Our target is a bacterial nucleotidyl transferase of the AbiEii/AbiGii toxin family.

Here is its sequence: MKDFYDLLALSRLFEFDGKLLTQAIRATFERRNTPLPRETPLGLSAAFAEDNEKARQWSAFVGREPLLLRPSNFSAAIIGIAEFVLPPLHACAFDEGFERRWTAGGPWT

And here is the minibinder we start from: DDDDDDEVEEILVFLIIAAMAVTLEQSKSNPKQAALFYKFLKMVTKESYKKDRKIYKKKAKKQYKKYKKEGLL

Modelled complex:
Amino acid sequence: MKDFYDLLALSRLFEFDGKLLTQAIRATFERRNTPLPRETPLGLSAAFAEDNEKARQWSAFVGREPLLLRPSNFSAAIIGIAEFVLPPLHACAFDEGFERRWTAGGPWT
Amino acid sequence: DDDDDDEVEEILVFLIIAAMAVTLEQSKSNPKQAALFYKFLKMVTKESYKKDRKIYKKKAKKQYKKYKKEGLL
Repeated sequence: MKDFYDLLALSRLFEFDGKLLTQAIRATFERRNTPLPRETPLGLSAAFAEDNEKARQWSAFVGREPLLLRPSNFSAAIIGIAEFVLPPLHACAFDEGFERRWTAGGPWT
Repeated sequence: DDDDDDEVEEILVFLIIAAMAVTLEQSKSNPKQAALFYKFLKMVTKESYKKDRKIYKKKAKKQYKKYKKEGLL
């Protein structure tokens, strides 16, 4: 659950240049010898966002930690993370340009 | 089963590392973002990317101290 929170927090606290982010994503996956996903990753899928066990784990995590941000629920968190990462991931996987900008908290413009 | 969870975590970790790298780069021209990023990194304790976190925290601390010394914060 910490990984979901950290990614959500980054998206809410900071702005991102889409060109820089796609470059960083490509470099990170390449450095780790990991192919870029061409489909929505399982952890960002609707099925995952609606998993009751994951939602309980999220509630416990959020309730016990002194967090910089207080997210509402797991489904909303997954939606927010997906809005942040899926457009640049798609651009990377299909070798497309991505020159949009992320305002802190979104959206891509 | 457990394989799916490992793949989910791996992808998230890579995305976090990439986002942190961009935030660090953009902080070079934004003193308030540099201070906030250093604060964020002090609160990150996840072992999955502990090595990357240490590198970014050291660099973010240098950026923060530089801006503080220059009176931009």

Every structure and outcome that follows is a computer prediction, and none has been checked by experiment.

Trial 1 puts methionine in place of the binder's Gln33, and our model suggests that this makes little difference to recognition of the target. From the second helix, glutamine rests against the target's Phe14. Methionine keeps that contact and reaches the neighbouring Glu15, while binder Phe40 lets go of target Leu68. The starting design remains our baseline, the best design so far.

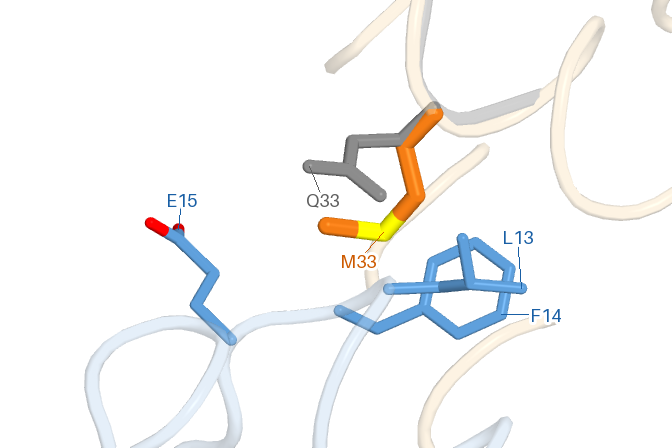
Methionine (orange) in place of the binder's Gln33 (gray), with target residues Leu13, Phe14 and Glu15 in blue. Dashes in these pictures mark polar contacts in a single prediction; the text follows the consensus of the predictions, so the two can differ.

Trial 2 gives the binder tyrosine in place of Asp4 and lysine in place of Thr45. Against the target, this form is predicted to perform better than the baseline. Both positions lie in loops. Aspartate only grazes the target's Leu42, whereas tyrosine settles against it, and position 45 just brushes the target's Lys2 either way. An aromatic ring covering a leucine is a plausible source of the gain, but we cannot separate the two edits. Both go forward.

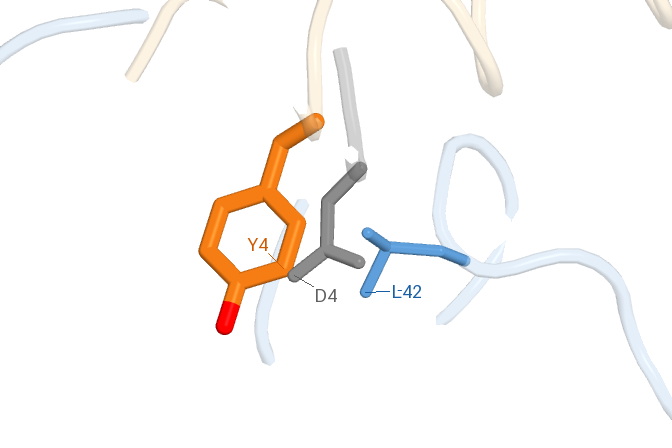
Tyrosine in place of the binder's Asp4, with target Leu42.

In trial 3, if you put tyrosine in place of Ile16 and arginine in place of Lys39 in this binder, predicted binding goes down. Isoleucine, in the first helix, lies against the target's Asp3 and Leu7, and tyrosine shifts to its Asp6, Leu7 and Leu10. In the second helix, arginine gives up lysine's contact with target Leu68. The salt bridge from binder Asp5 to target Lys54 also disappears. Either edit could be responsible, and we keep neither.

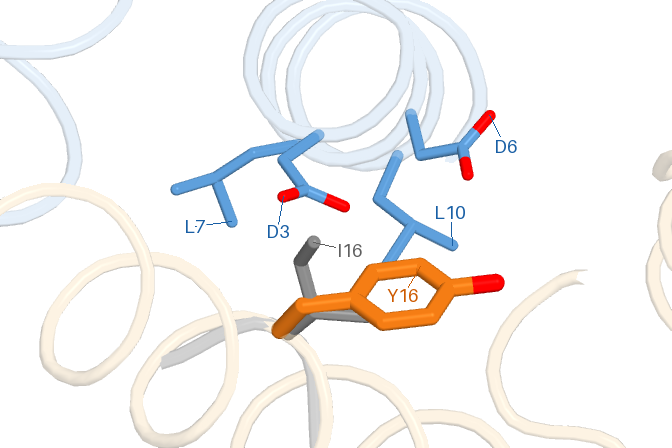
Tyrosine in place of the binder's Ile16, with target Asp3, Asp6, Leu7 and Leu10.

For trial 4, our model suggests that phenylalanine in place of the binder's Val22 hinders recognition of the target. This first-helix valine nestles among the target's Phe16, Leu20 and Leu21. The ring trades Leu21 for the charged Asp17, and far along the helix, binder Val8 loses touch with target Phe4 and Phe48. Perhaps the ring is too large for this hydrophobic patch and nudges the whole helix. Valine stays.

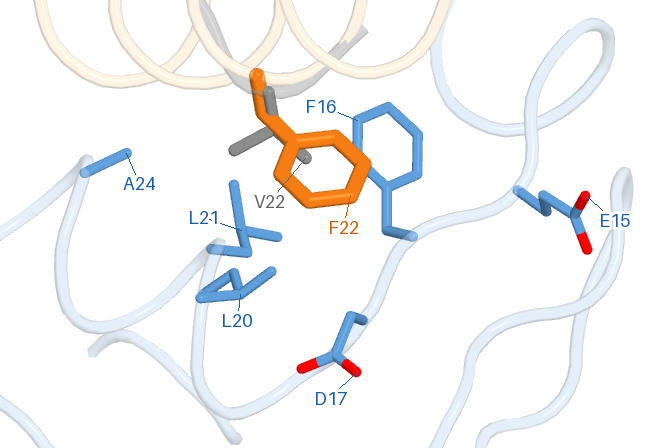
Phenylalanine in place of the binder's Val22, with target Phe16, Asp17, Leu20 and Leu21.

Trial 5 puts serine in place of Val8 and tyrosine in place of Leu15, both in the binder's first helix. This form is predicted to perform far worse than the baseline. Valine touches the target's Phe4, Leu42, Gly43 and Phe48, but serine finds no lasting partner. Leucine sits among the target's Leu7, Ile25 and Val85, while tyrosine ends up by its Thr28, Phe29, Arg32 and Thr34, with the binder docked differently. Adding polar groups at two greasy sites probably undermines the original arrangement, though we cannot divide the blame. Both edits are dropped.

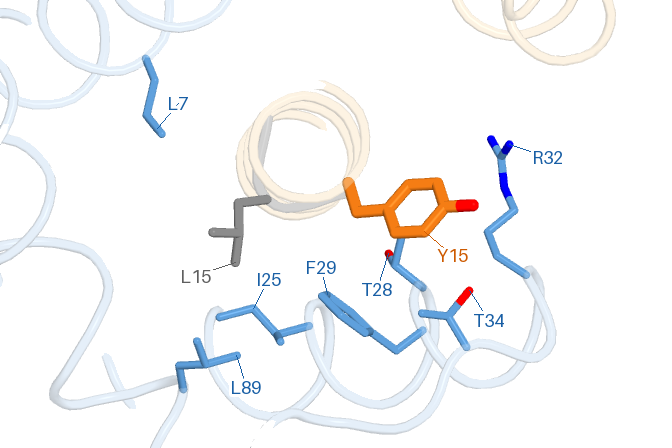
Tyrosine in place of the binder's Leu15, with target Leu7, Ile25, Thr28, Phe29, Arg32, Thr34 and Leu89.

In trial 6, if you put serine in place of the binder's Lys46, predicted binding goes up. This loop lysine only skims the target's Lys2, another positive residue. Serine instead makes a hydrogen bond to the target's Asp3, and binder Lys45 now leans on that Lys2. The new bond and the removal of a positive charge may both help. Ser46 joins the baseline.

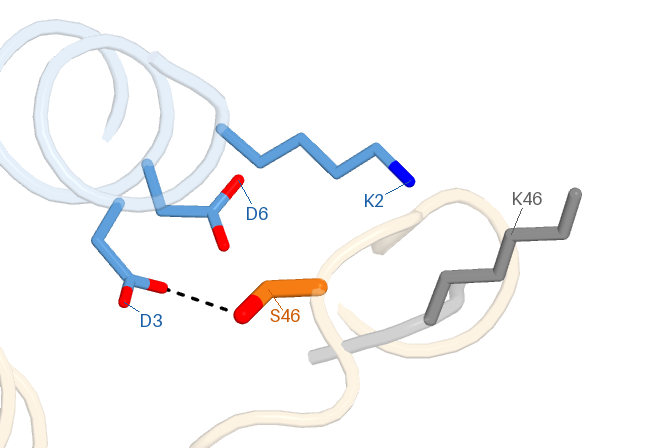
Serine in place of the binder's Lys46, with target Lys2, Asp3 and Asp6.

For trial 7, our model suggests that isoleucine in place of the binder's Tyr56 leaves recognition about the same. We are in the third helix, where neither side chain keeps any contact with the target. Contacts do appear elsewhere, such as binder Ala19 with target Phe84, but they bring no clear benefit. The baseline is unchanged.

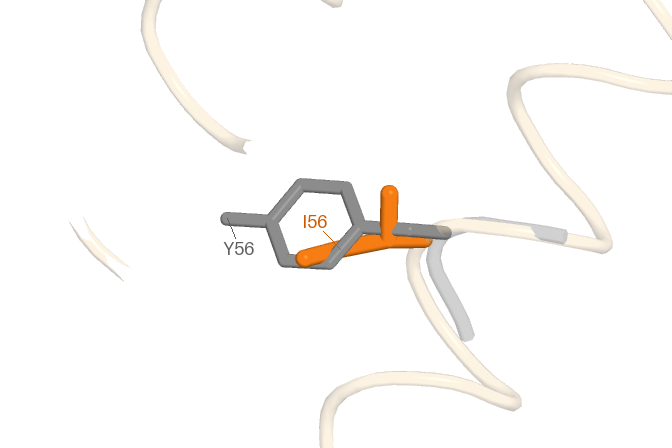
Isoleucine in place of the binder's Tyr56, with no target residue near enough to draw.

Trial 8 puts valine in place of the binder's Ile16. Against the target, this form is predicted to perform far worse than the baseline. Valine still touches the target's Leu7 but exchanges its Asp3 for Asp6, and binder Leu12 loses that same Asp3. We have removed only one carbon, so isoleucine's exact shape may matter, although these modest shifts don't fully explain so large a drop. Isoleucine stays.

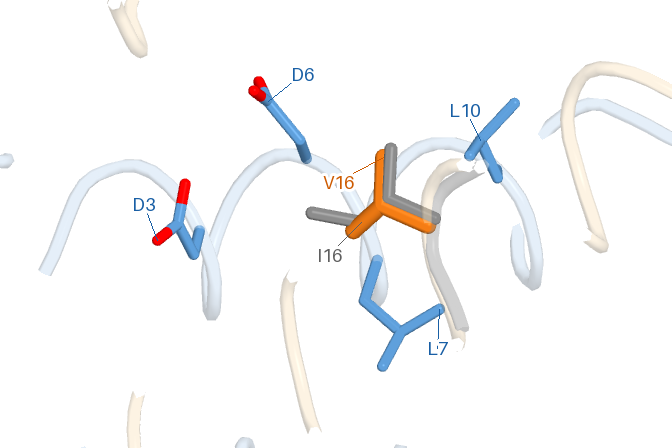
Valine in place of the binder's Ile16, with target Asp3, Asp6, Leu7 and Leu10.

In trial 9, if you give the binder tryptophan in place of Leu12 and phenylalanine in place of Gln33, computed binding goes down. Leucine, in the first helix, touches the target's Asp3 and Phe4. Tryptophan leaves Asp3 and spreads over the target's Phe4, Leu7, Pro41, Gly43 and Leu44, while phenylalanine finds the same partners that methionine does in trial 1. Meanwhile the binder's Tyr4, Asp5 and Val8 all lose contacts. The bulky tryptophan may be displacing its neighbours, but it is not tested alone. Neither edit is kept.

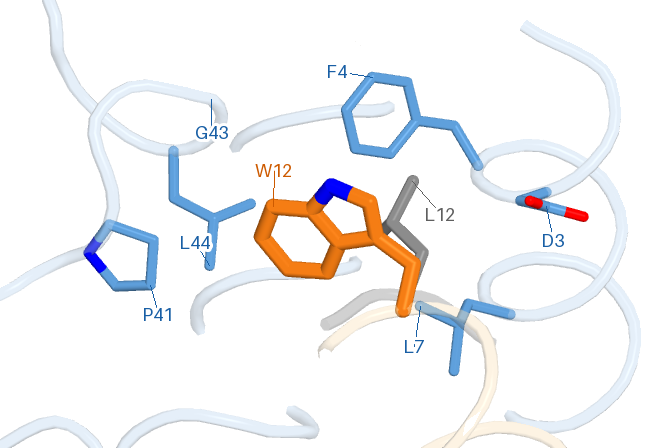
Tryptophan in place of the binder's Leu12, with target Asp3, Phe4, Leu7, Pro41, Gly43 and Leu44.

For trial 10, our model suggests that isoleucine in place of the binder's Val8 has no clear effect on recognition. Both side chains lie against the target's Phe4, Leu42, Gly43 and Phe48. This hydrophobic patch seems to accept an extra carbon without rewarding it, and we stay with valine.

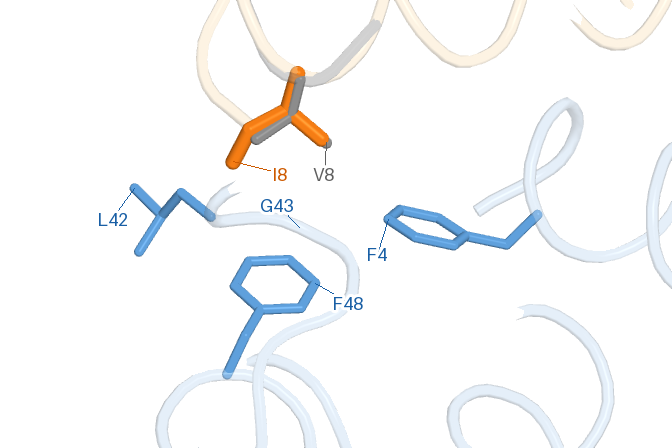
Isoleucine in place of the binder's Val8, with target Phe4, Leu42, Gly43 and Phe48.

Trial 11 puts valine in place of Leu12 and tyrosine in place of Gln26, both in the binder's first helix. This form is predicted to perform worse than the baseline. Valine keeps leucine's partners. Glutamine, though, hydrogen bonds to the target's backbone at Glu15 and Asp17 and touches its Leu20, whereas tyrosine merely rests on Glu15. Losing the amide's bonds is a likely cost, although the shorter valine may contribute. We set both aside.

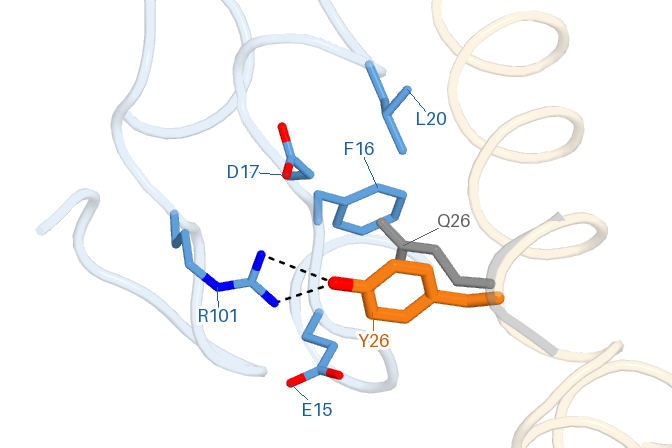
Tyrosine in place of the binder's Gln26, with target Glu15, Phe16, Asp17, Leu20 and Arg101.

In trial 12, if you put tryptophan in place of the binder's own Phe14, predicted binding stays about where it is. From the first helix, either ring lies across the target's Thr28, Phe29, Arg32 and Thr34. Tryptophan adds a hydrogen bond to that Thr34, so notice that an extra bond need not improve a design. The baseline stands.

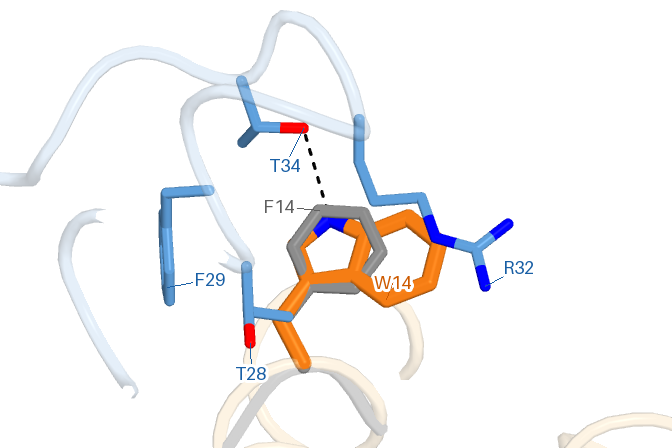
Tryptophan in place of the binder's Phe14, with target Thr28, Phe29, Arg32 and Thr34.

For trial 13, our model suggests that leucine in place of the binder's Lys45 hardly affects recognition. Lysine touches the target's Lys2, and leucine extends that to its Phe61 and Glu65. Why the broader contact earns nothing is unclear, and lysine remains.

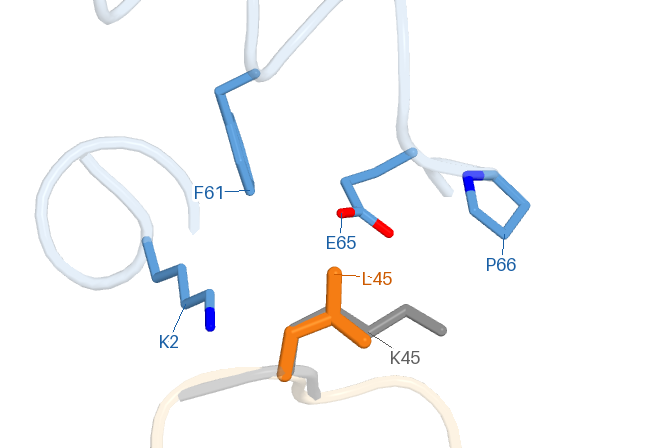
Leucine in place of the binder's Lys45, with target Lys2, Phe61, Glu65 and Pro66.

Trial 14 gives the binder lysine in place of Leu12 and leucine in place of Val22. Against the target, this form is expected to perform worse than the baseline. Lysine keeps the target's Asp3 and Phe4 and adds its Leu7, while leucine has the same partners as valine. However, binder Val8 loses target Phe48, and binder Leu15 loses target Leu7. The cause could be a charge among hydrophobic residues, extra bulk at position 22, or both. Neither edit goes forward.

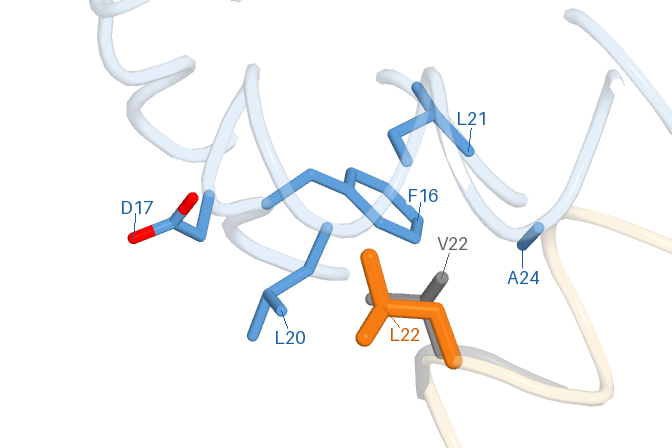
Leucine in place of the binder's Val22, with target Phe16, Asp17, Leu20, Leu21 and Ala24.

In trial 15, if you put glycine in place of the binder's Phe14, predicted binding goes up. The ring's contacts shrink to a faint touch on the target's Thr28, Phe29 and Arg32. But binder Glu10 now rests against the target's Thr34 and hydrogen bonds to it, and binder Tyr4 reaches target Phe48. One reading is that a large ring, whether phenylalanine or tryptophan, keeps the glutamate from a largely polar patch that suits it. Gly14 enters the baseline.

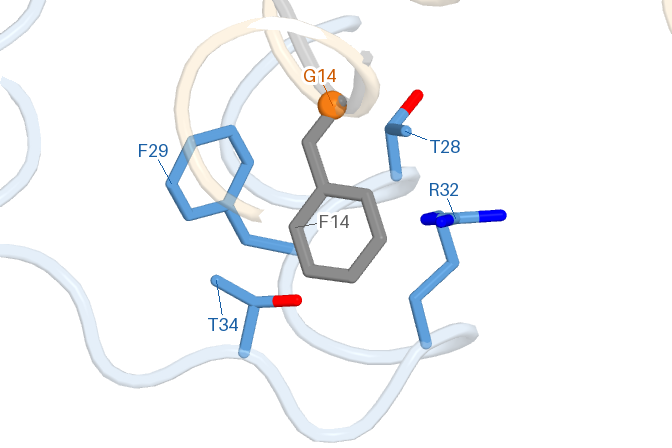
Glycine in place of the binder's Phe14, with target Thr28, Phe29, Arg32 and Thr34.

For trial 16, our model suggests that arginine in place of the binder's Ser48 greatly hinders recognition. This loop serine hydrogen bonds to the target's Asp3, and arginine makes a salt bridge there instead. That sounds attractive, yet binder Val8 loses target Phe4 and Phe48, and binder Glu10 no longer lies snugly against target Thr34. Making room for the long side chain probably disturbs the fit elsewhere. Serine stays.

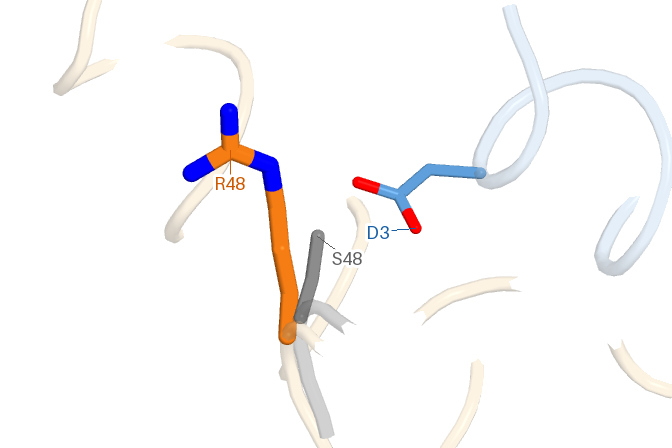
Arginine in place of the binder's Ser48, with target Asp3.

So the best design in this series comes from trial 15. It carries tyrosine in place of Asp4, glycine in place of Phe14, lysine in place of Thr45 and serine in place of Lys46. It is predicted to perform far better than the start, and its interface is modelled with confidence.

Here is its sequence: DDDYDDEVEEILVGLIIAAMAVTLEQSKSNPKQAALFYKFLKMVKSESYKKDRKIYKKKAKKQYKKYKKEGLL

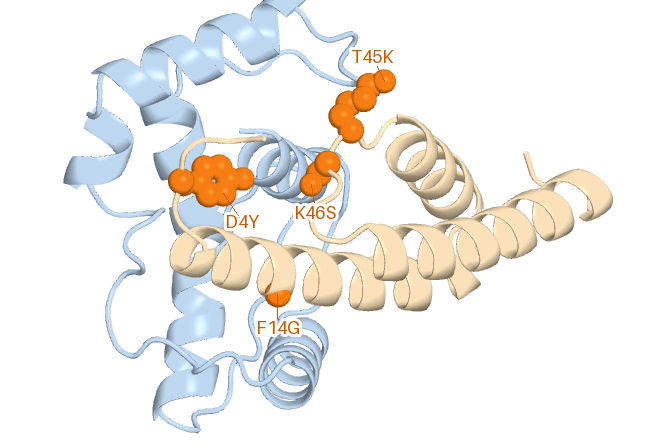
The whole final complex, with the target in pale blue, the binder in pale orange and the side chains that differ from the start as orange spheres.

What, then, does this target want from a binder? The predictions favor a first helix with a hydrophobic face of closely fitted aliphatic side chains: valine or isoleucine at position 8, along with Leu12, Leu15, Ile16 and Val22. These cover target residues such as Phe4, Leu7, Phe16, Leu21 and Ile25. From the second helix, the binder's Leu36, Phe37, Phe40 and Met43 add hydrophobic contacts around the target's Leu10, Phe14 and Leu68, though no trial tests them.

Around that core, the predictions favor well-placed polar groups. The binder's Gln26 bonds to the target's backbone, and its short loop serines at 46 and 48 bond to the target's Asp3. In the final model, so does binder Tyr4, whose benefit is seen only together with Lys45. Glycine at binder position 14 appears to leave room for Glu10 to pair with the target's Arg32 and Thr34. Binder positions 33, 45 and 56 tolerate the single edits tried.

The predictions argue against shortening the binder's Ile16, putting a bulky ring at 22 or placing arginine at 48. Less certainly, because the edits come in pairs, they also disfavor polar side chains at 8 and 15 and replacements for Leu12 or Gln26.